Mutating a minibinder against a DUF1801 domain-containing protein

The target is a DUF1801 domain-containing protein from Actinomycetes, and the sequence shown may be one domain of it.

Target sequence: MAKTHPHIESPTPEDLTRVAGERPLVDVYLALHQLVIDTLPGIANSVDTVDAAIGYGAHQYGYNGWGMAAVMPYTKWVSLTLMKGSQLDDPAGLLTGSASMRHIKLASLEDLEARRDGIVALTIAASEMNS

The binder is a helical minibinder of 89 residues.

Starting sequence: MSEQEKIIERMDELIDAEIELLKKGKIGGDPKIAKEIEELAEKLKKKLKDKEAREELEEIMEAFKNATSNDERTAALMDLKILHHMLRN

Co-folded model of the target and the binder:
Amino acid sequence: MAKTHPHIESPTPEDLTRVAGERPLVDVYLALHQLVIDTLPGIANSVDTVDAAIGYGAHQYGYNGWGMAAVMPYTKWVSLTLMKGSQLDDPAGLLTGSASMRHIKLASLEDLEARRDGIVALTIAASEMNS
Amino acid sequence: MSEQEKIIERMDELIDAEIELLKKGKIGGDPKIAKEIEELAEKLKKKLKDKEAREELEEIMEAFKNATSNDERTAALMDLKILHHMLRN
């Protein structure tokens, strides 16, 4: 079906570079992915090769469907989406959104570095909230 | 296949078509596709038993309608696909 895109399981940086193609924020996309898998070693993940969207933690952490989190590249930002972000304590105020899904929007490597510790903490908290 | 699954499959087809137009620079996408997505979202909302899923769907559709850039519209459509993945299992 046209709605089903090919996926790559556990994509390498080379896979992700190829999938991201000429998108302008590939450096942020790769760095954010690496941060997630470094934070949660062994987390199941795959990338949609058309949308370049990476899903993390399908069923591993009690999440359903596509999982705990996703990384999605847009023209002017890369998002980290946390599926149950409304339930997370967000002391640094990193999350945007008003329903269950919450997002961290990064426009640069500088944005990522400024928020690195907060992203790590939120990612860990998301992995623990359903266990 | 359930009626809910049929609605989701049709929505995902429309979502992929709209995202392709937005990525190619068509400002705001195709309004006929957007209207059909909105109509199907209303049908899906009526079938969802989970209050949290209904609230999420409402928020995503509000973001879609109120988006001020192609990136924002695409992001709302991607959130909708994520919700659909969560509903399938």

The site combines target strands, bearing Met72, His103 and Lys105, with loops bearing Asp51, Trp66, Tyr74 and Met101. The binder approaches mainly through helices 3 and 4. Nothing here has been assayed: all structures and effects on binding are model predictions. Mutations are always in the binder, and each variant is made from and compared with the reference, the best design so far.

1. What do I60V in helix 3, R88H in helix 4 and N89S at the C-terminus do to the starting design? Result: predicted affinity falls. Val60, like isoleucine, only grazes target Met101, and position 88 has no lasting contact either way. Ser89 trades a light touch on target Asn64 and Gly65 for packing against Tyr63. These contacts do not explain the decline.

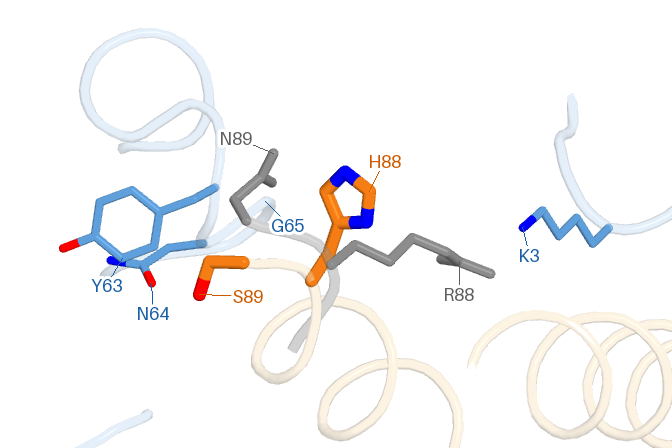
N89S and R88H near target Tyr63, Asn64 and Gly65, with old side chains gray, new ones orange and target residues blue. Each close-up shows one of several predicted models, with close polar atoms joined by dashes; some don't hold up in repeat predictions, and the text doesn't count them.

2. How does a variant with D16E in helix 1, E56Q in helix 3 and A75T in helix 4 fare? Result: it scores below the reference. The binder adopts a different pose. Position 16 escapes the like charge of target Asp51, but Gln56 loses glutamate's hydrogen bonds to the backbone of target Ser100 and Met101, and Thr75 gives up alanine's packing on target Tyr74. Those losses may outweigh the relief.

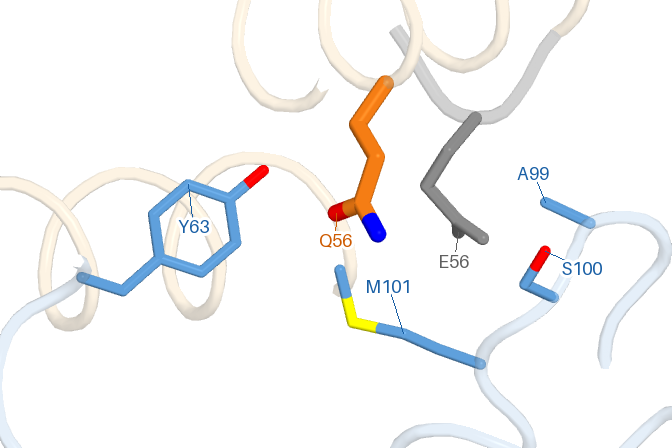
E56Q with target Ala99, Ser100 and Met101.

3. What follows from T74Y, D79W and H85T, all in helix 4? Result: predicted affinity decreases sharply. Position 74 still packs against target Tyr74. Trp79 lies against target His103 without aspartate's hydrogen bond, while positions 85 and 82 both lose target Trp66. Added bulk may be a poor substitute for a polar partner, though no mutation is isolated.

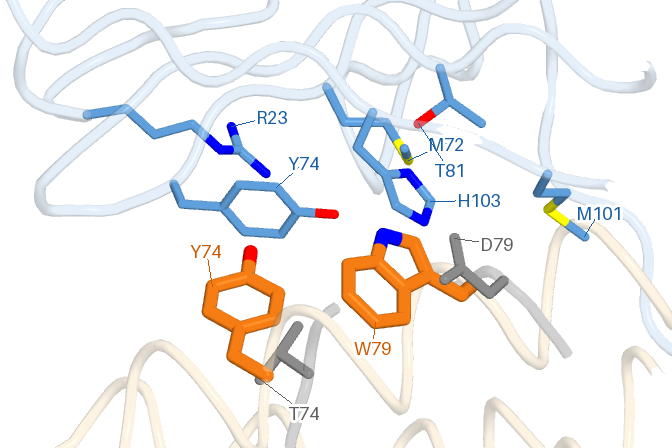
D79W and T74Y with target Met72, Tyr74, Met101 and His103.

4. What about K23R in helix 1 with I60Y in helix 3? Result: the pair is predicted to strengthen binding and becomes the reference. Position 23 remains a positive charge near target Arg23. The larger Tyr60 packs against target Ala99 and Met101, where isoleucine only brushed Met101. This plausibly helps, although binder Glu56 loses its backbone hydrogen bonds to that loop.

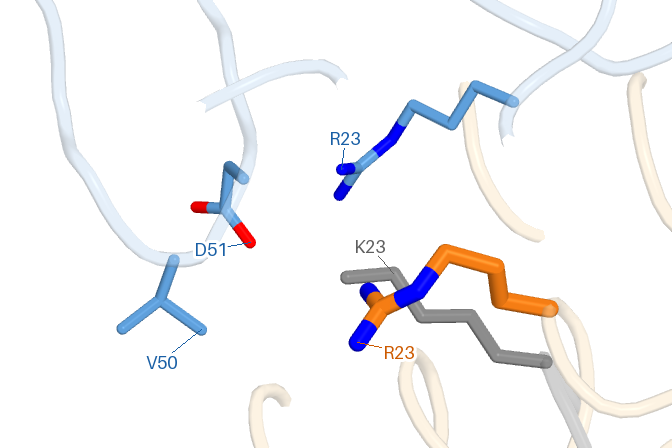
K23R with target Arg23, Val50 and Asp51.

5. How does Y60I fare alongside T74F and A75D? Result: the variant scores far below the reference. The pose changes, and Ile60 scarcely reaches target Ala99 and Met101. Phe74 leaves target Tyr74 for Trp77, while Asp75 leaves it for Thr96, Gly97, His103 and a salt bridge with Lys105. New polar contacts apparently cannot make up for the displaced packing.

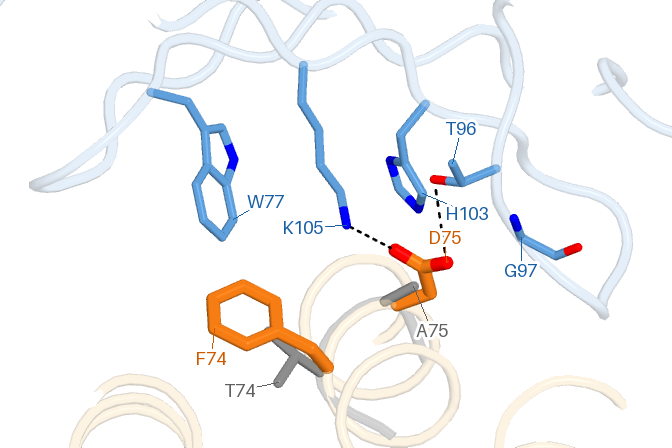
A75D and T74F with target Trp77, Thr96, Gly97, His103 and Lys105, the old binder overlaid on the new pose.

6. What is the effect of A75E with H85G in helix 4? Result: predicted affinity rises, making this the reference. Glu75 keeps alanine's packing on target Tyr74 and also reaches His103 and Lys105, forming a salt bridge with the lysine. Gly85 sheds a ring that, in the outgoing reference, only skimmed target Tyr63. Binder Glu56 and Tyr60 gain hydrogen bonds to the backbone of target Ser100 and Met101, respectively. Either mutation could be responsible.

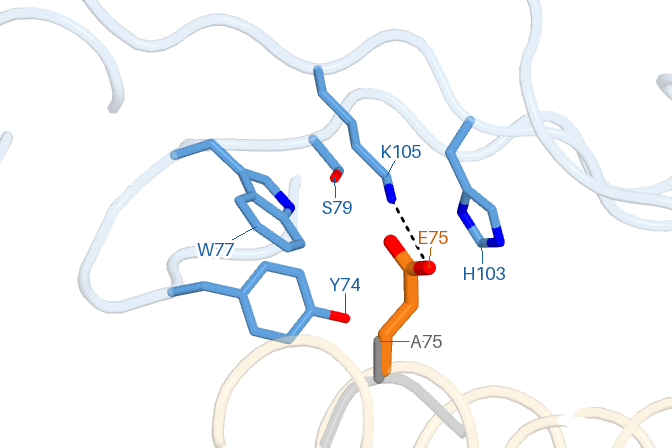
A75E with target Tyr74, His103 and Lys105.

7. What happens with E75D and D79G? Result: the pair is computed to be strongly unfavorable. The pose shifts, and the shorter Asp75 hydrogen-bonds to target Thr75 instead of pairing with Lys105. Gly79 has no side chain to pack on target Met101 or hydrogen-bond with His103. Both positions thus let go of His103, a likely source of the loss.

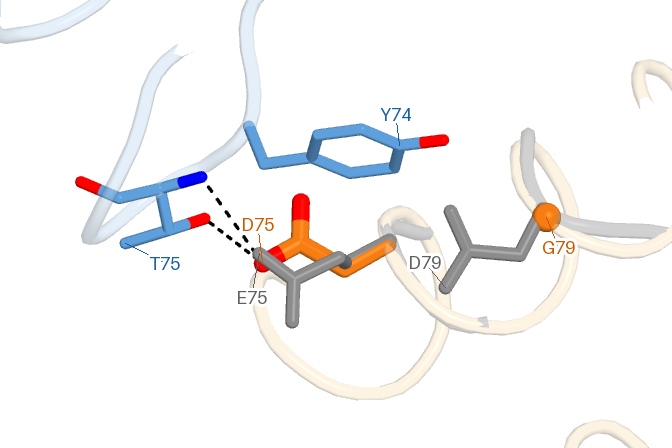
E75D and D79G with target Tyr74 and Thr75, the old binder overlaid on the new pose.

8. And D79G with E5R in helix 1? Result: predicted affinity falls. Position 5 makes no stable target contact as either residue. Gly79 again forfeits the hydrogen bond to target His103 and most contact with Met101, making it the likelier cause. Glycine also tends to destabilize a helix interior.

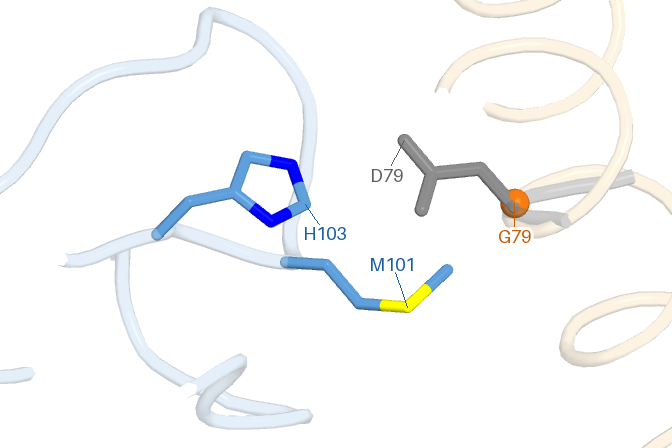
D79G with target Met101 and His103.

9. How do E56M in helix 3 and D71E in helix 4 compare with the reference? Result: they are predicted to weaken binding greatly. Met56 packs on target Ser100, but its side chain no longer hydrogen-bonds to the backbone there. Asp71 was hydrogen-bonded to target Thr75 and the backbone of Thr75 and Lys76; Glu71 only packs against Lys76 and Trp77. The extra methylene probably misplaces the carboxylate. Binder Asp79 also loses its bond to target His103.

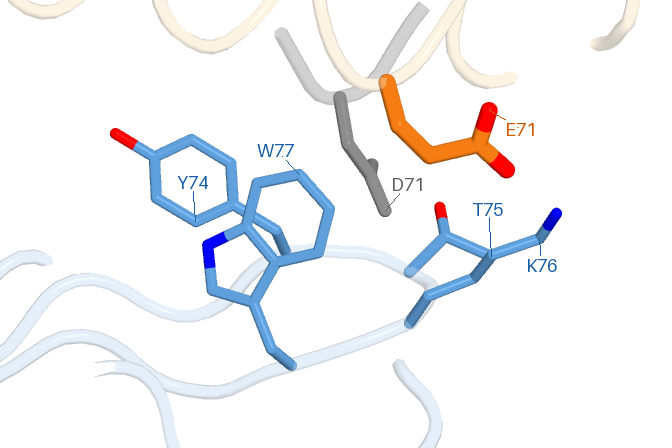
D71E with target Tyr74, Thr75, Lys76 and Trp77.

10. What do E59K in helix 3, E75A and N89L do together? Result: predicted affinity is essentially unchanged, and the reference stays. Lys59 keeps the packing on target Ala99 but drops the hydrogen bond to Ser98, and Leu89 has no lasting contact. Ala75 retains target Tyr74 while losing His103 and Lys105. The salt bridge therefore looks dispensable, unless a new hydrogen bond from binder Glu56 to target Ser100 compensates.

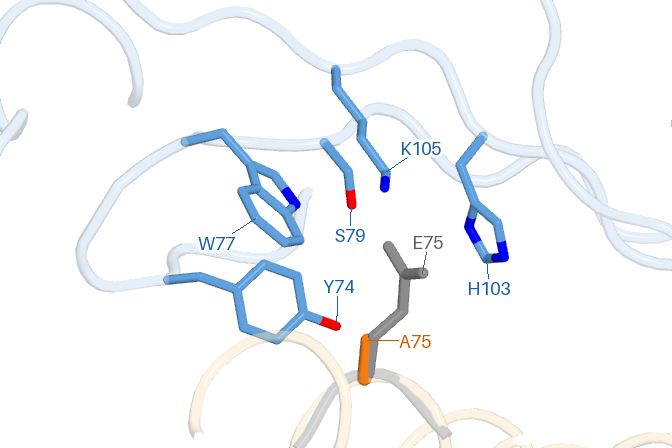
E75A with target Tyr74, His103 and Lys105.

11. What comes of E9L in helix 1 with E75K and G85F? Result: predicted affinity decreases steeply. Leu9 packs on target Ala2 as glutamate did. Lys75 hydrogen-bonds to target His103, but replaces the acid paired with Lys105 with a like charge. Phe85 finds no steady partner, and binder positions 56 and 60 lose their hydrogen bonds to the target backbone. Charge reversal and unsupported bulk are both plausible causes.

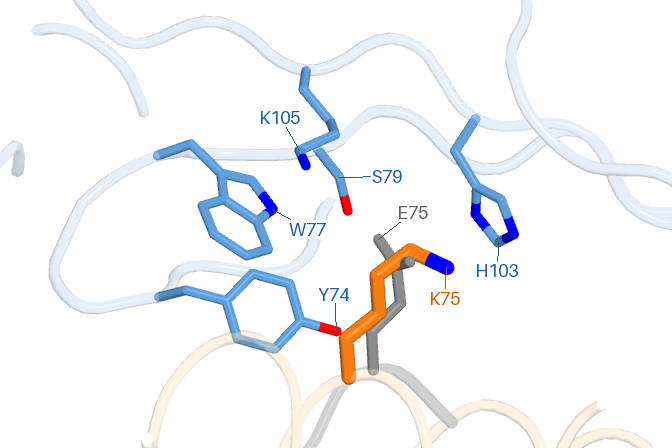
E75K with target Tyr74, Trp77, His103 and Lys105.

12. How do E56D and Y60I in helix 3 fare with K81R in helix 4? Result: the variant scores above the reference and replaces it. Asp56 holds the backbone of target Ser100 and adds a hydrogen bond to its side chain. Ile60 loses tyrosine's backbone hydrogen bond but now packs on target Ala99 and Met101. Lys81 paired with target Asp51; arginine's broad guanidinium also reaches Asp48, and the residue packs against Tyr63. The credit cannot be divided.

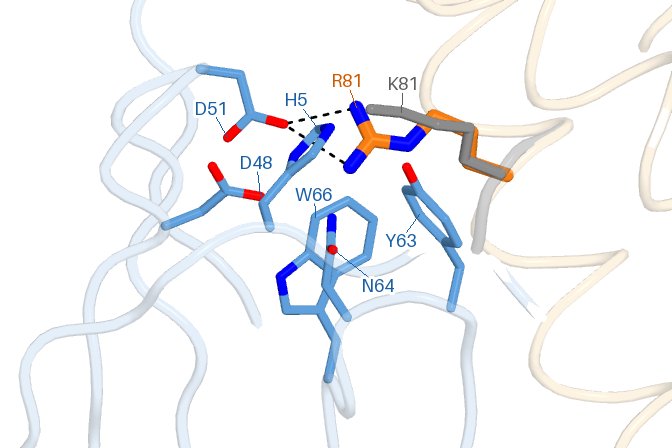
K81R with target Asp48, Asp51 and Tyr63.

13. What is the effect of E9K with D79T? Result: predicted affinity falls a long way. Position 9 only brushes the target's N-terminus, before and after. Thr79 keeps the packing on target Met101 but not the hydrogen bond to His103, and binder Ile60 loses Met101. As with tryptophan and glycine, the missing carboxylate is a reasonable suspect.

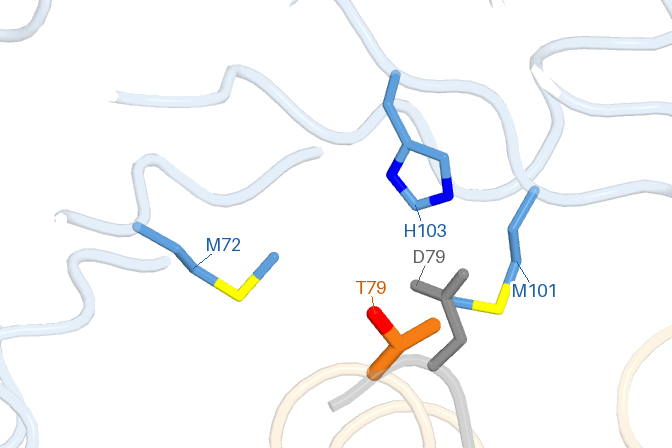
D79T with target Met72, Met101 and His103.

14. What about E72Q and R81K in helix 4? Result: the variant scores about level with the reference, which is kept. Position 72 grazes target Trp77 either way. Lys81 gives up target Asp48 and Tyr63 but preserves the salt bridge with Asp51. Either positive residue seems adequate, so arginine's extra contacts may contribute little.

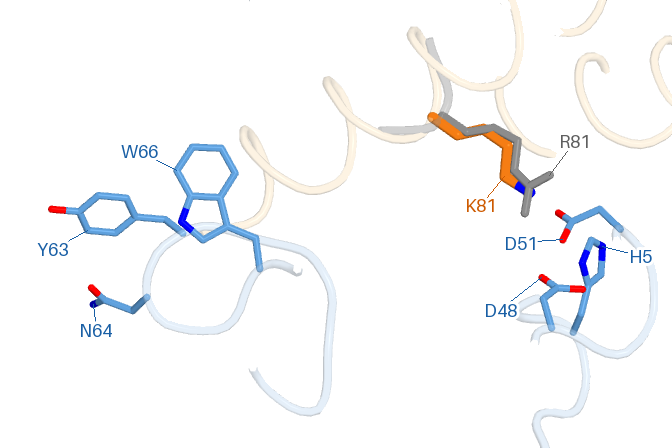
R81K with target Asp48, Asp51 and Tyr63.

15. How does E9V fare with I60F? Result: the pair is computed to be unfavorable. Val9 packs on target Met1, which glutamate only skimmed, and Phe60 covers target Ala99 and Met101 as isoleucine did. The contacts offer no clear explanation, but an aromatic ring at 60 is evidently no guarantee of improvement.

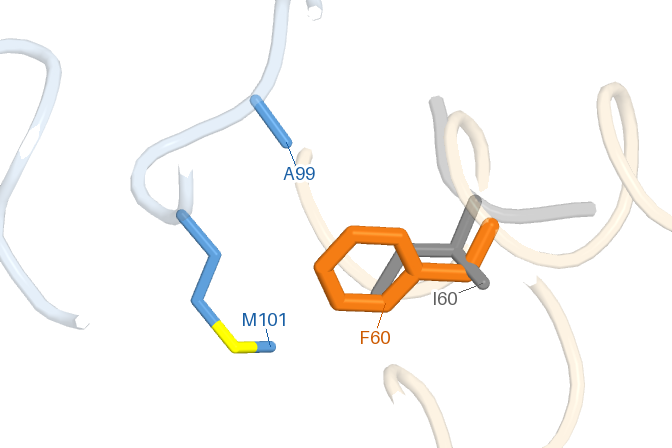
I60F with target Ala99 and Met101.

16. What do D71E and I82R in helix 4 do? Result: the variant scores far below the reference. Glu71 again packs without aspartate's hydrogen bonds to the target's Thr75 loop. Arg82 keeps isoleucine's neighbors, target Trp66, Met83 and Met101, and adds Thr81, but brings a charge into a largely hydrophobic patch. Binder Ile60 and Met86 lose packing on those methionines. Both mutations may cost something.

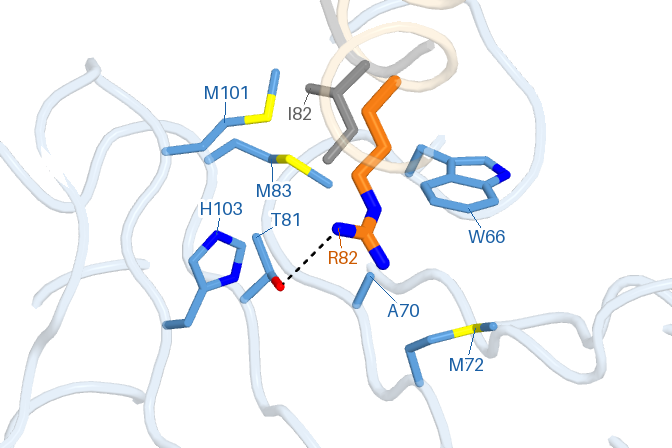
I82R with target Trp66, Thr81, Met83 and Met101.

The best design is variant 12, which carries K23R, E56D, A75E, K81R and H85G, with position 60 back at isoleucine. It scores far above the start, and its interface is predicted with confidence.

Final sequence: MSEQEKIIERMDELIDAEIELLRKGKIGGDPKIAKEIEELAEKLKKKLKDKEAREDLEEIMEAFKNATSNDERTEALMDLRILHGMLRN

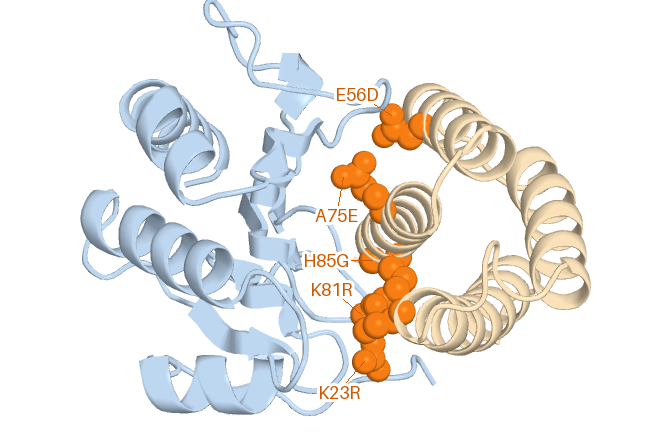
The final complex, target pale blue and binder pale orange, with side chains that differ from the start as orange spheres.

What does this target want? With the caveat that every variant combines mutations, the predictions favor an interface carried by helix 4. Binder Asp71 hydrogen-bonds to the target's Thr75 loop and Asp79 to His103, and every variant replacing either scores lower. Hydrophobic Met78, Ile82 and Met86 cover target Trp66, Met72 and Met83, while arginine or lysine at 81 meets target Asp51. Glutamate or alanine at 75 packs on target Tyr74, and glycine suffices at 85. On helix 3, the predictions favor an acid at 56 for target Ser100, and isoleucine or tyrosine at 60, depending on context, for Ala99 and Met101. They weigh against lengthening Asp71, removing the acid at 79, placing aspartate or lysine at 75, putting an aromatic ring at 74, and introducing charge at 82.